Engineer: The site is a helical face where greasy side chains lie among charged and polar ones, so a binder has to cover the first kind without stranding the second. The target is a rubrerythrin diiron-binding domain-containing protein from Bacillales.

Target sequence: MQYYLRQSSENTEIVDELTKAINGEYSAIHCYEQLANQSPNTEINNRILEIRNDEIRHYQTFSHLYASLTGNQPSPKQTEQCAADFRSGILASFKDEQETVDFYYEIARKTNNPVIREAFTQAAADEQNHAVWFLYFMNRH

Starting minibinder: DDDDDDDAELEEEAEVLDGALKLFARMGRNALEAGNYEGVRENIQLFEGYAKDFFEEYPDSGYTEESFKEHYDAMEEVKEELRQQ

Folding the sequences together gives this model.
Amino acid sequence: MQYYLRQSSENTEIVDELTKAINGEYSAIHCYEQLANQSPNTEINNRILEIRNDEIRHYQTFSHLYASLTGNQPSPKQTEQCAADFRSGILASFKDEQETVDFYYEIARKTNNPVIREAFTQAAADEQNHAVWFLYFMNRH
Amino acid sequence: DDDDDDDAELEEEAEVLDGALKLFARMGRNALEAGNYEGVRENIQLFEGYAKDFFEEYPDSGYTEESFKEHYDAMEEVKEELRQQ
Repeated sequence: MQYYLRQSSENTEIVDELTKAINGEYSAIHCYEQLANQSPNTEINNRILEIRNDEIRHYQTFSHLYASLTGNQPSPKQTEQCAADFRSGILASFKDEQETVDFYYEIARKTNNPVIREAFTQAAADEQNHAVWFLYFMNRH
Repeated sequence: DDDDDDDAELEEEAEVLDGALKLFARMGRNALEAGNYEGVRENIQLFEGYAKDFFEEYPDSGYTEESFKEHYDAMEEVKEELRQQ
């Protein structure tokens, strides 16, 4: 019983974190599609779609981890509305990516599971690269 | 109405600066931990350049370095550790 409760408590925390990550990735997938469509030129459009592809890969990875821990598929929800225009969308994306970097690195730091650590470490690095791109777009447009 | 647009523009640019300073401080820390000391210096330059540009453009805005203290403290720690290398 104590062993199960200890493992159950640890799994409950990571499942909650995976749920938040999955919802964030799901929201990003939708909002970055809209943002790409609002882009002022092909170069920015293509880059945002590449960023979105990273979010799809993160979503798939986290969903597989969620299923492996829970036996169930996640039920993702879009948790925020997408910004109405390109400039406000780029700014919102920049801020969201920075918060996500912190969130993913913290998960990676805390976990004792090497598969989860690797997944969130790689995802955090991707999100940091995305933040650099969004800052670049704000300075050029 | 023009005053409202100016206030909104200032607040947006302050949010951009806050995010940029956070980014460069974190990337500077990451470079330092990786032993990429040229990367540390590059991020310090970016940090200082973004801050300089903002304060020169909005000198009477009410924003000061204290407004972004968390990021300045983080970058100062990076600079101090770089000096020890």

Analyst: Every structure and binding effect here is a computed estimate, and none is measured. The binder's first helix supplies most of the contacts, with Y50 joining from the second. Each mutant is compared with the parent sequence, meaning the best design so far.

Engineer: Quick sanity check on K to L at position 22: predicted gain, loss, or wash?

Analyst: A large loss. Binder K22 forms a salt bridge with target D102, and with leucine there the complex has no reliable modelled arrangement. Removing the acid's positive partner is the likely cause.

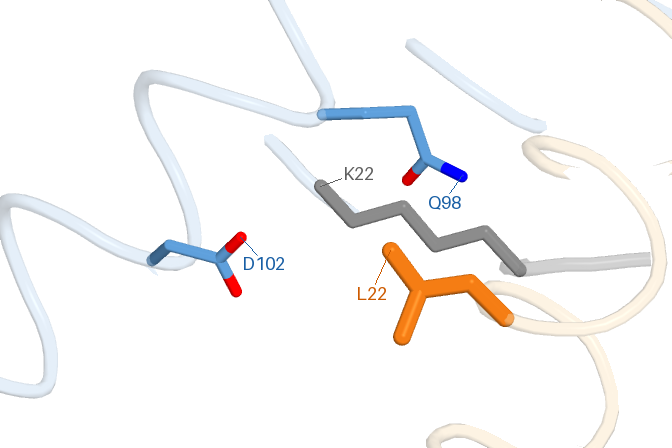
K to L at position 22 near target Q98 and D102, with the old side chain gray, the new one orange and target residues blue. Each close-up shows one of several predicted models, with close polar atoms joined by dashes; the discussion ignores those that don't recur across predictions.

Engineer: Is predicted binding lower or higher after Y to H at position 50?

Analyst: Neither; essentially the same. The tyrosine rests against target L135 and N139 and hydrogen bonds to the latter. Histidine only grazes N139, so the full set of tyrosine contacts seems dispensable.

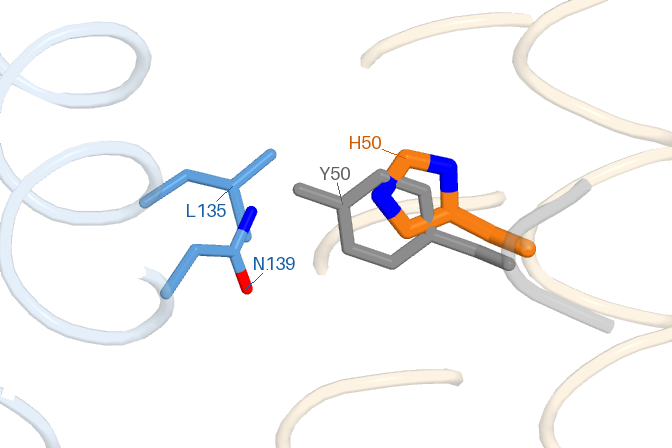
Y to H at position 50, with target L135 and N139.

Engineer: Does R to F at position 26 reduce the expected affinity?

Analyst: Yes, sharply. Binder R26 hydrogen bonds to target Q98 and Q128, lies against V101 and pairs with D102. Phenylalanine touches V101, Y105 and Q128 but makes no polar bonds, and binder L23 loses contact with Q98. A ring apparently cannot replace that polar network.

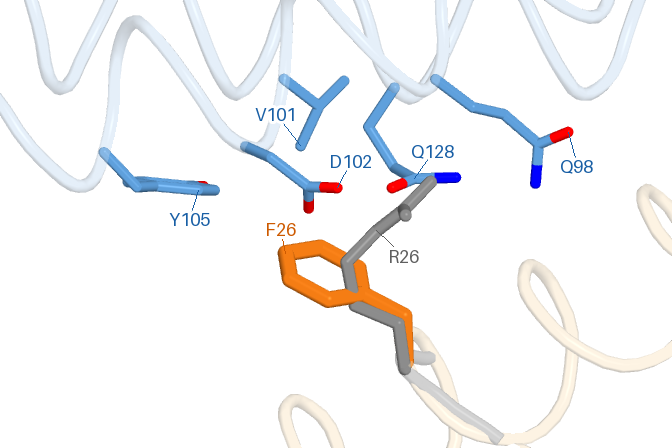
R to F at position 26, with target Q98, V101, D102, Y105 and Q128.

Engineer: And R to Q at position 26: gain, loss, or wash in the prediction?

Analyst: A loss, though milder than with phenylalanine. Glutamine hydrogen bonds to target D102 but gives up arginine's other contacts, and binder L23 again loses Q98. Polarity probably helps, but falls short without arginine's charge and reach.

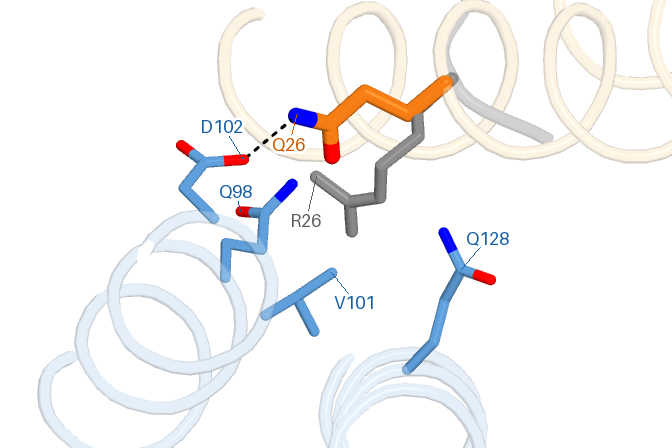
R to Q at position 26, with target Q98, V101, D102 and Q128.

Engineer: Is modelled binding lower or higher after E to M at position 15?

Analyst: Much lower. Binder E15 pairs with target K95, and the methionine mutant cannot be placed on the target with confidence. That suggests this charge pair helps position the helix.

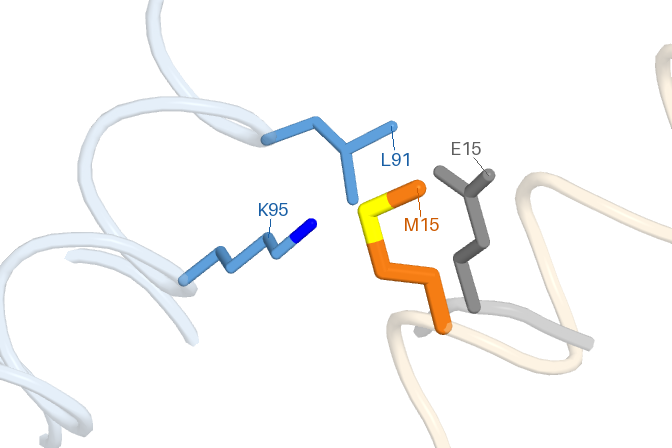
E to M at position 15, with target L91 and K95.

Engineer: Does Y to E at position 50 reduce predicted affinity?

Analyst: No, it seems steady. Glutamate gives up the ring's contact with target L135 but still hydrogen bonds to N139. A polar group reaching that far may be enough.

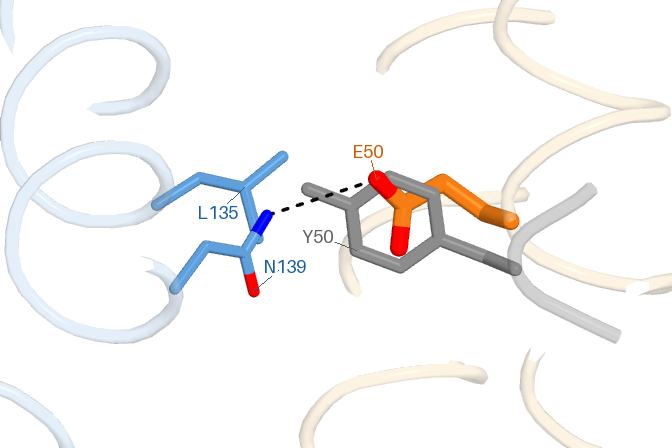
Y to E at position 50, with target L135 and N139.

Engineer: Quick check on F to L at position 24: computed gain, loss, or wash?

Analyst: A heavy loss. Binder F24 sits against target L135, and with leucine no dependable binding arrangement emerges. Both are hydrophobic, so the ring's size or shape may matter, though the contacts leave that unsettled.

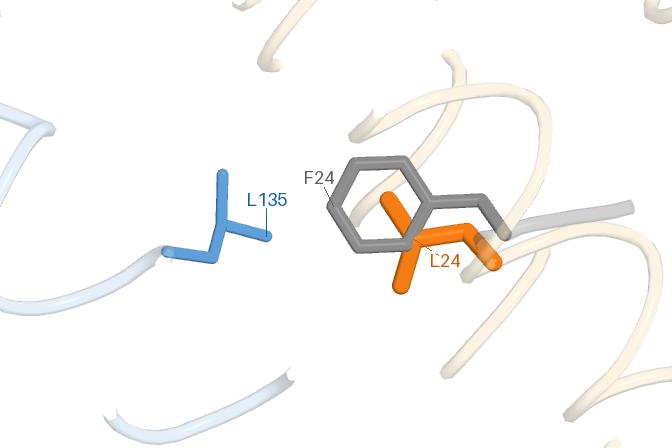
F to L at position 24, with target L135.

Engineer: Is binding expected to be lower or higher after E to D at position 12?

Analyst: Lower. Binder E12 lies along target R87 and L91 and forms a salt bridge with R87. Aspartate has the same charge but is a carbon shorter, and merely brushes L91. Reach appears to matter here.

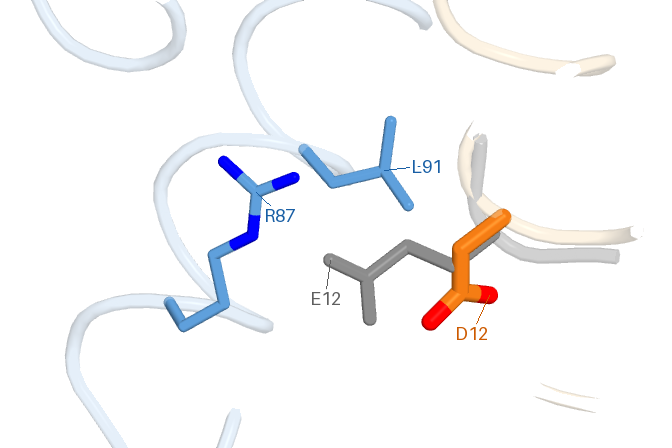
E to D at position 12, with target R87 and L91.

Engineer: Does V to D at position 16 reduce modelled affinity?

Analyst: Yes, severely. Binder V16 nestles against target M138, whereas the aspartate mutant's placement is uncertain. Burying a charge against a greasy surface costs it its water, which plausibly explains the drop.

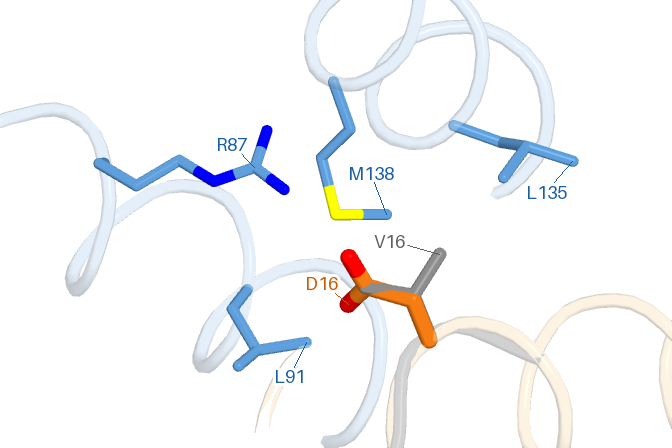
V to D at position 16, overlaid on the parent's pose, with target R87, L91, L135 and M138.

Engineer: What about N to Q at position 30: predicted gain, loss, or wash?

Analyst: A gain, and this mutant becomes the parent sequence. Asparagine hardly reaches target Q128, while glutamine hydrogen bonds to both Q128 and Y105. The extra carbon seems to bring the amide within bonding distance.

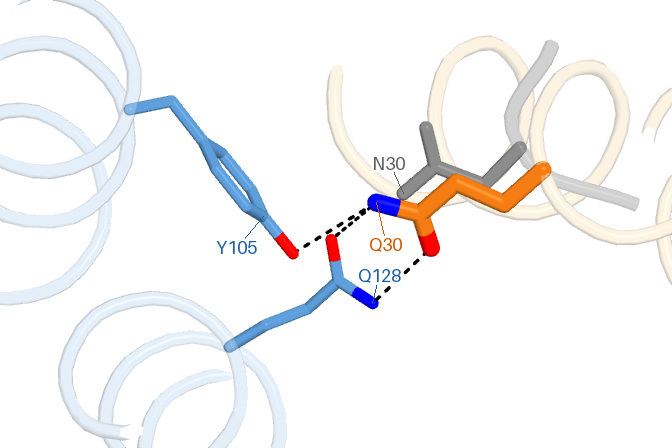
N to Q at position 30, with target Y105 and Q128.

Engineer: Is computed binding lower or higher after Y to V at position 50?

Analyst: Far lower. Tyrosine's contacts with target L135 and N139 vanish, and valine makes no lasting replacement. Since histidine and glutamate are tolerated, valine may be too short or too nonpolar. Its branched shape also suits helices poorly.

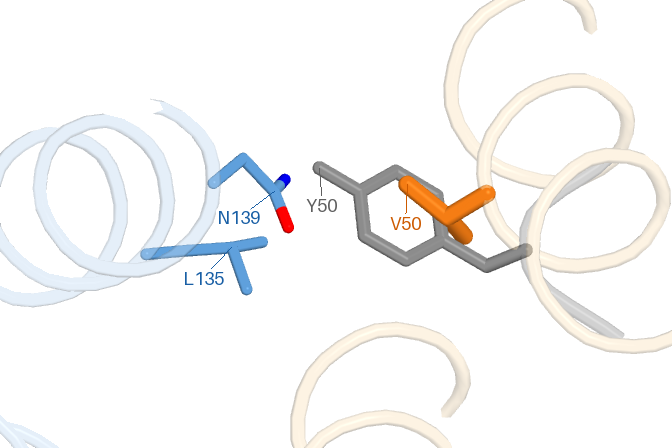
Y to V at position 50, with target L135 and N139.

Engineer: Does Q to L at position 30 reduce predicted affinity?

Analyst: Yes, greatly. The hydrogen bonds to target Y105 and Q128 disappear, and leucine just skims Y105. Taken with asparagine, this suggests the position needs both length and a polar tip.

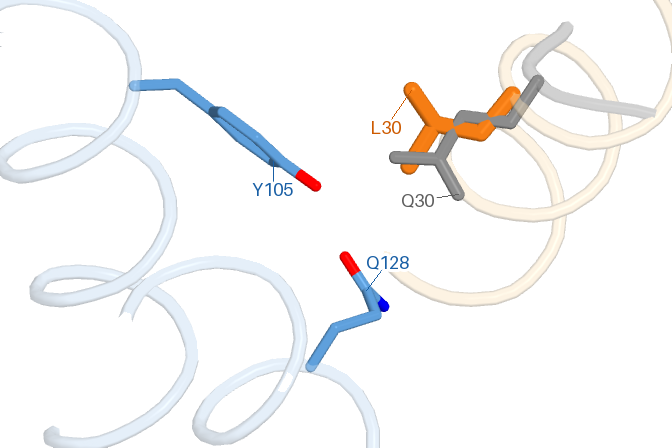
Q to L at position 30, with target Y105 and Q128.

Engineer: Sanity check on E to Y at position 12: modelled gain, loss, or wash?

Analyst: A gain, so it joins Q30 in the parent sequence. Tyrosine gives up glutamate's salt bridge with target R87, but lies against R87 and L91 and hydrogen bonds to the R87 backbone. Binder E9 now pairs with R87 and binder E15 touches L91, although Q30 loses its bond to Y105. Reach and surface coverage probably count for more than charge at position 12.

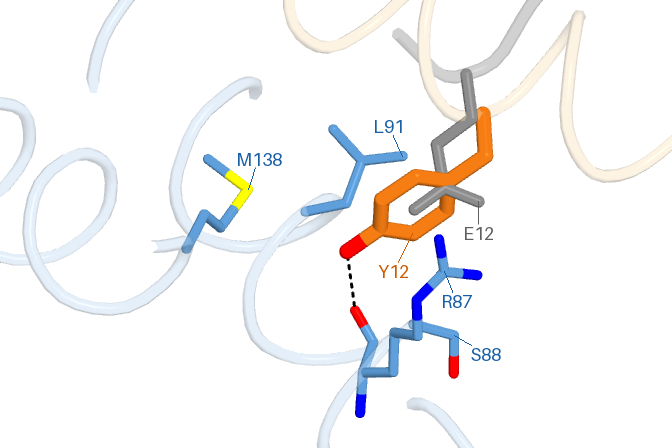
E to Y at position 12, with target R87, S88, L91 and M138.

Engineer: Is predicted binding lower or higher after D to E at position 7?

Analyst: Neither; about the same. Both acids lack persistent contact with the target, so extra length presumably has nothing to reach. The parent keeps D7.

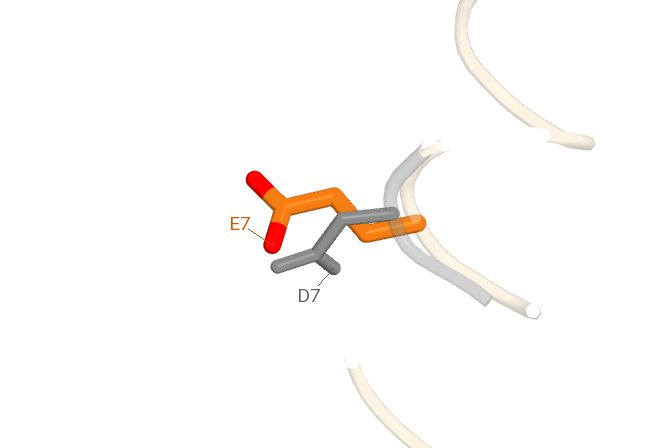
D to E at position 7, with no target residue close enough to draw.

Engineer: Does Y to R at position 50 reduce the expected affinity?

Analyst: No, it appears to hold, and Y50 stays. In this parent, tyrosine simply leans on target L135. Arginine keeps that contact and adds a hydrogen bond to N139. With glutamate also tolerated, the sign of the charge seems unimportant.

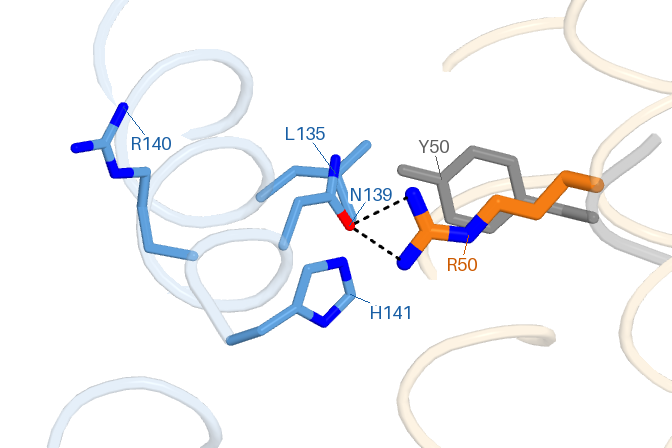
Y to R at position 50, with target L135, N139, R140 and H141.

Engineer: For M to Y at position 27, is the prediction a gain, loss, or wash?

Analyst: A large loss. Tyrosine keeps methionine's contacts with target Q128 and V132 and even hydrogen bonds to the Q128 backbone, but binder R26 loses a hydrogen bond to Q98. The rigid ring may disturb its neighbour, though the contacts do not fully explain so large a drop.

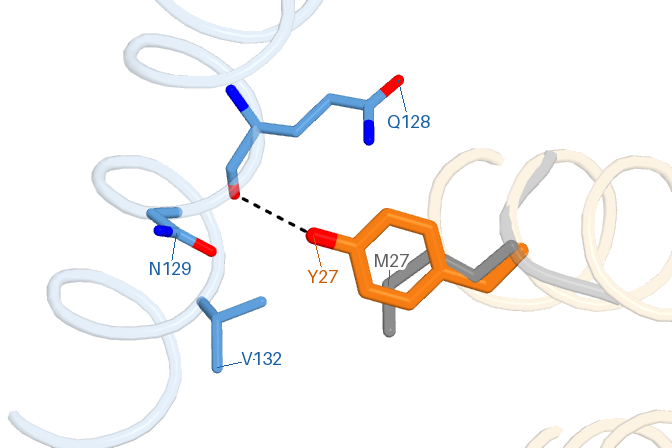
M to Y at position 27, with target Q128, N129 and V132.

Engineer: Is modelled binding lower or higher after V to L at position 16?

Analyst: Neither; essentially unchanged, so V16 stays. Leucine keeps valine's contact with target M138 and adds L135. Binder E15 gains a backbone hydrogen bond with target K95, and binder D18 a salt bridge to it. These extras bring no clear benefit; being hydrophobic may be what counts here.

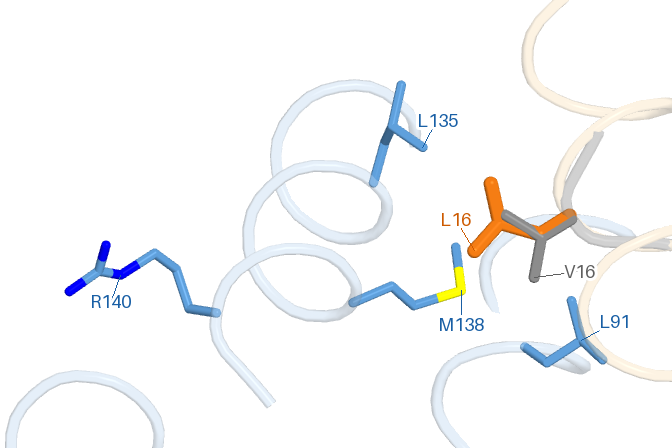
V to L at position 16, with target L91, L135, M138 and R140.

Engineer: Which design comes out best overall?

Analyst: The one carrying N to Q at position 30 and E to Y at position 12. It is predicted to bind far better than the start, with a confidently modelled interface.

Final sequence: DDDDDDDAELEYEAEVLDGALKLFARMGRQALEAGNYEGVRENIQLFEGYAKDFFEEYPDSGYTEESFKEHYDAMEEVKEELRQQ

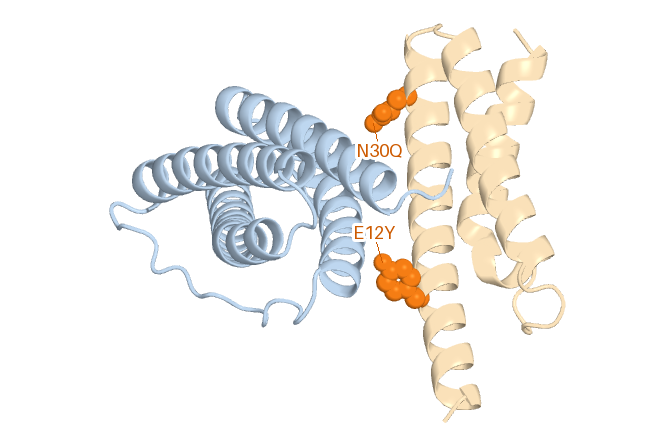
The whole final complex, with the target pale blue, the binder pale orange and side chains that differ from the start as orange spheres.

Engineer: So what does this target want from a binder?

Analyst: The predictions favor a helix with a hydrophobic stripe flanked by matched polar groups. Binder V16, A20, L23, F24 and M27 cover target M138, L135, A131 and V132. Position 16 takes valine or leucine, while 24 prefers phenylalanine and 27 methionine.

Around that stripe, they favor glutamate at 15 for target K95, lysine at 22 for D102, and arginine at 26 for Q98 and D102. Tyrosine at 12 covers target R87 and L91, with binder E9 and E13 meeting R87's charge, and glutamine at 30 reaches Q128. Position 50 accepts various polar side chains long enough to approach L135 or N139.

They argue against hydrophobic replacements at 15, 22, 26 and 30, aspartate at 12 or 16, leucine at 24, tyrosine at 27 and valine at 50. An added contact alone does not ensure better predicted binding, especially if a neighbour loses one.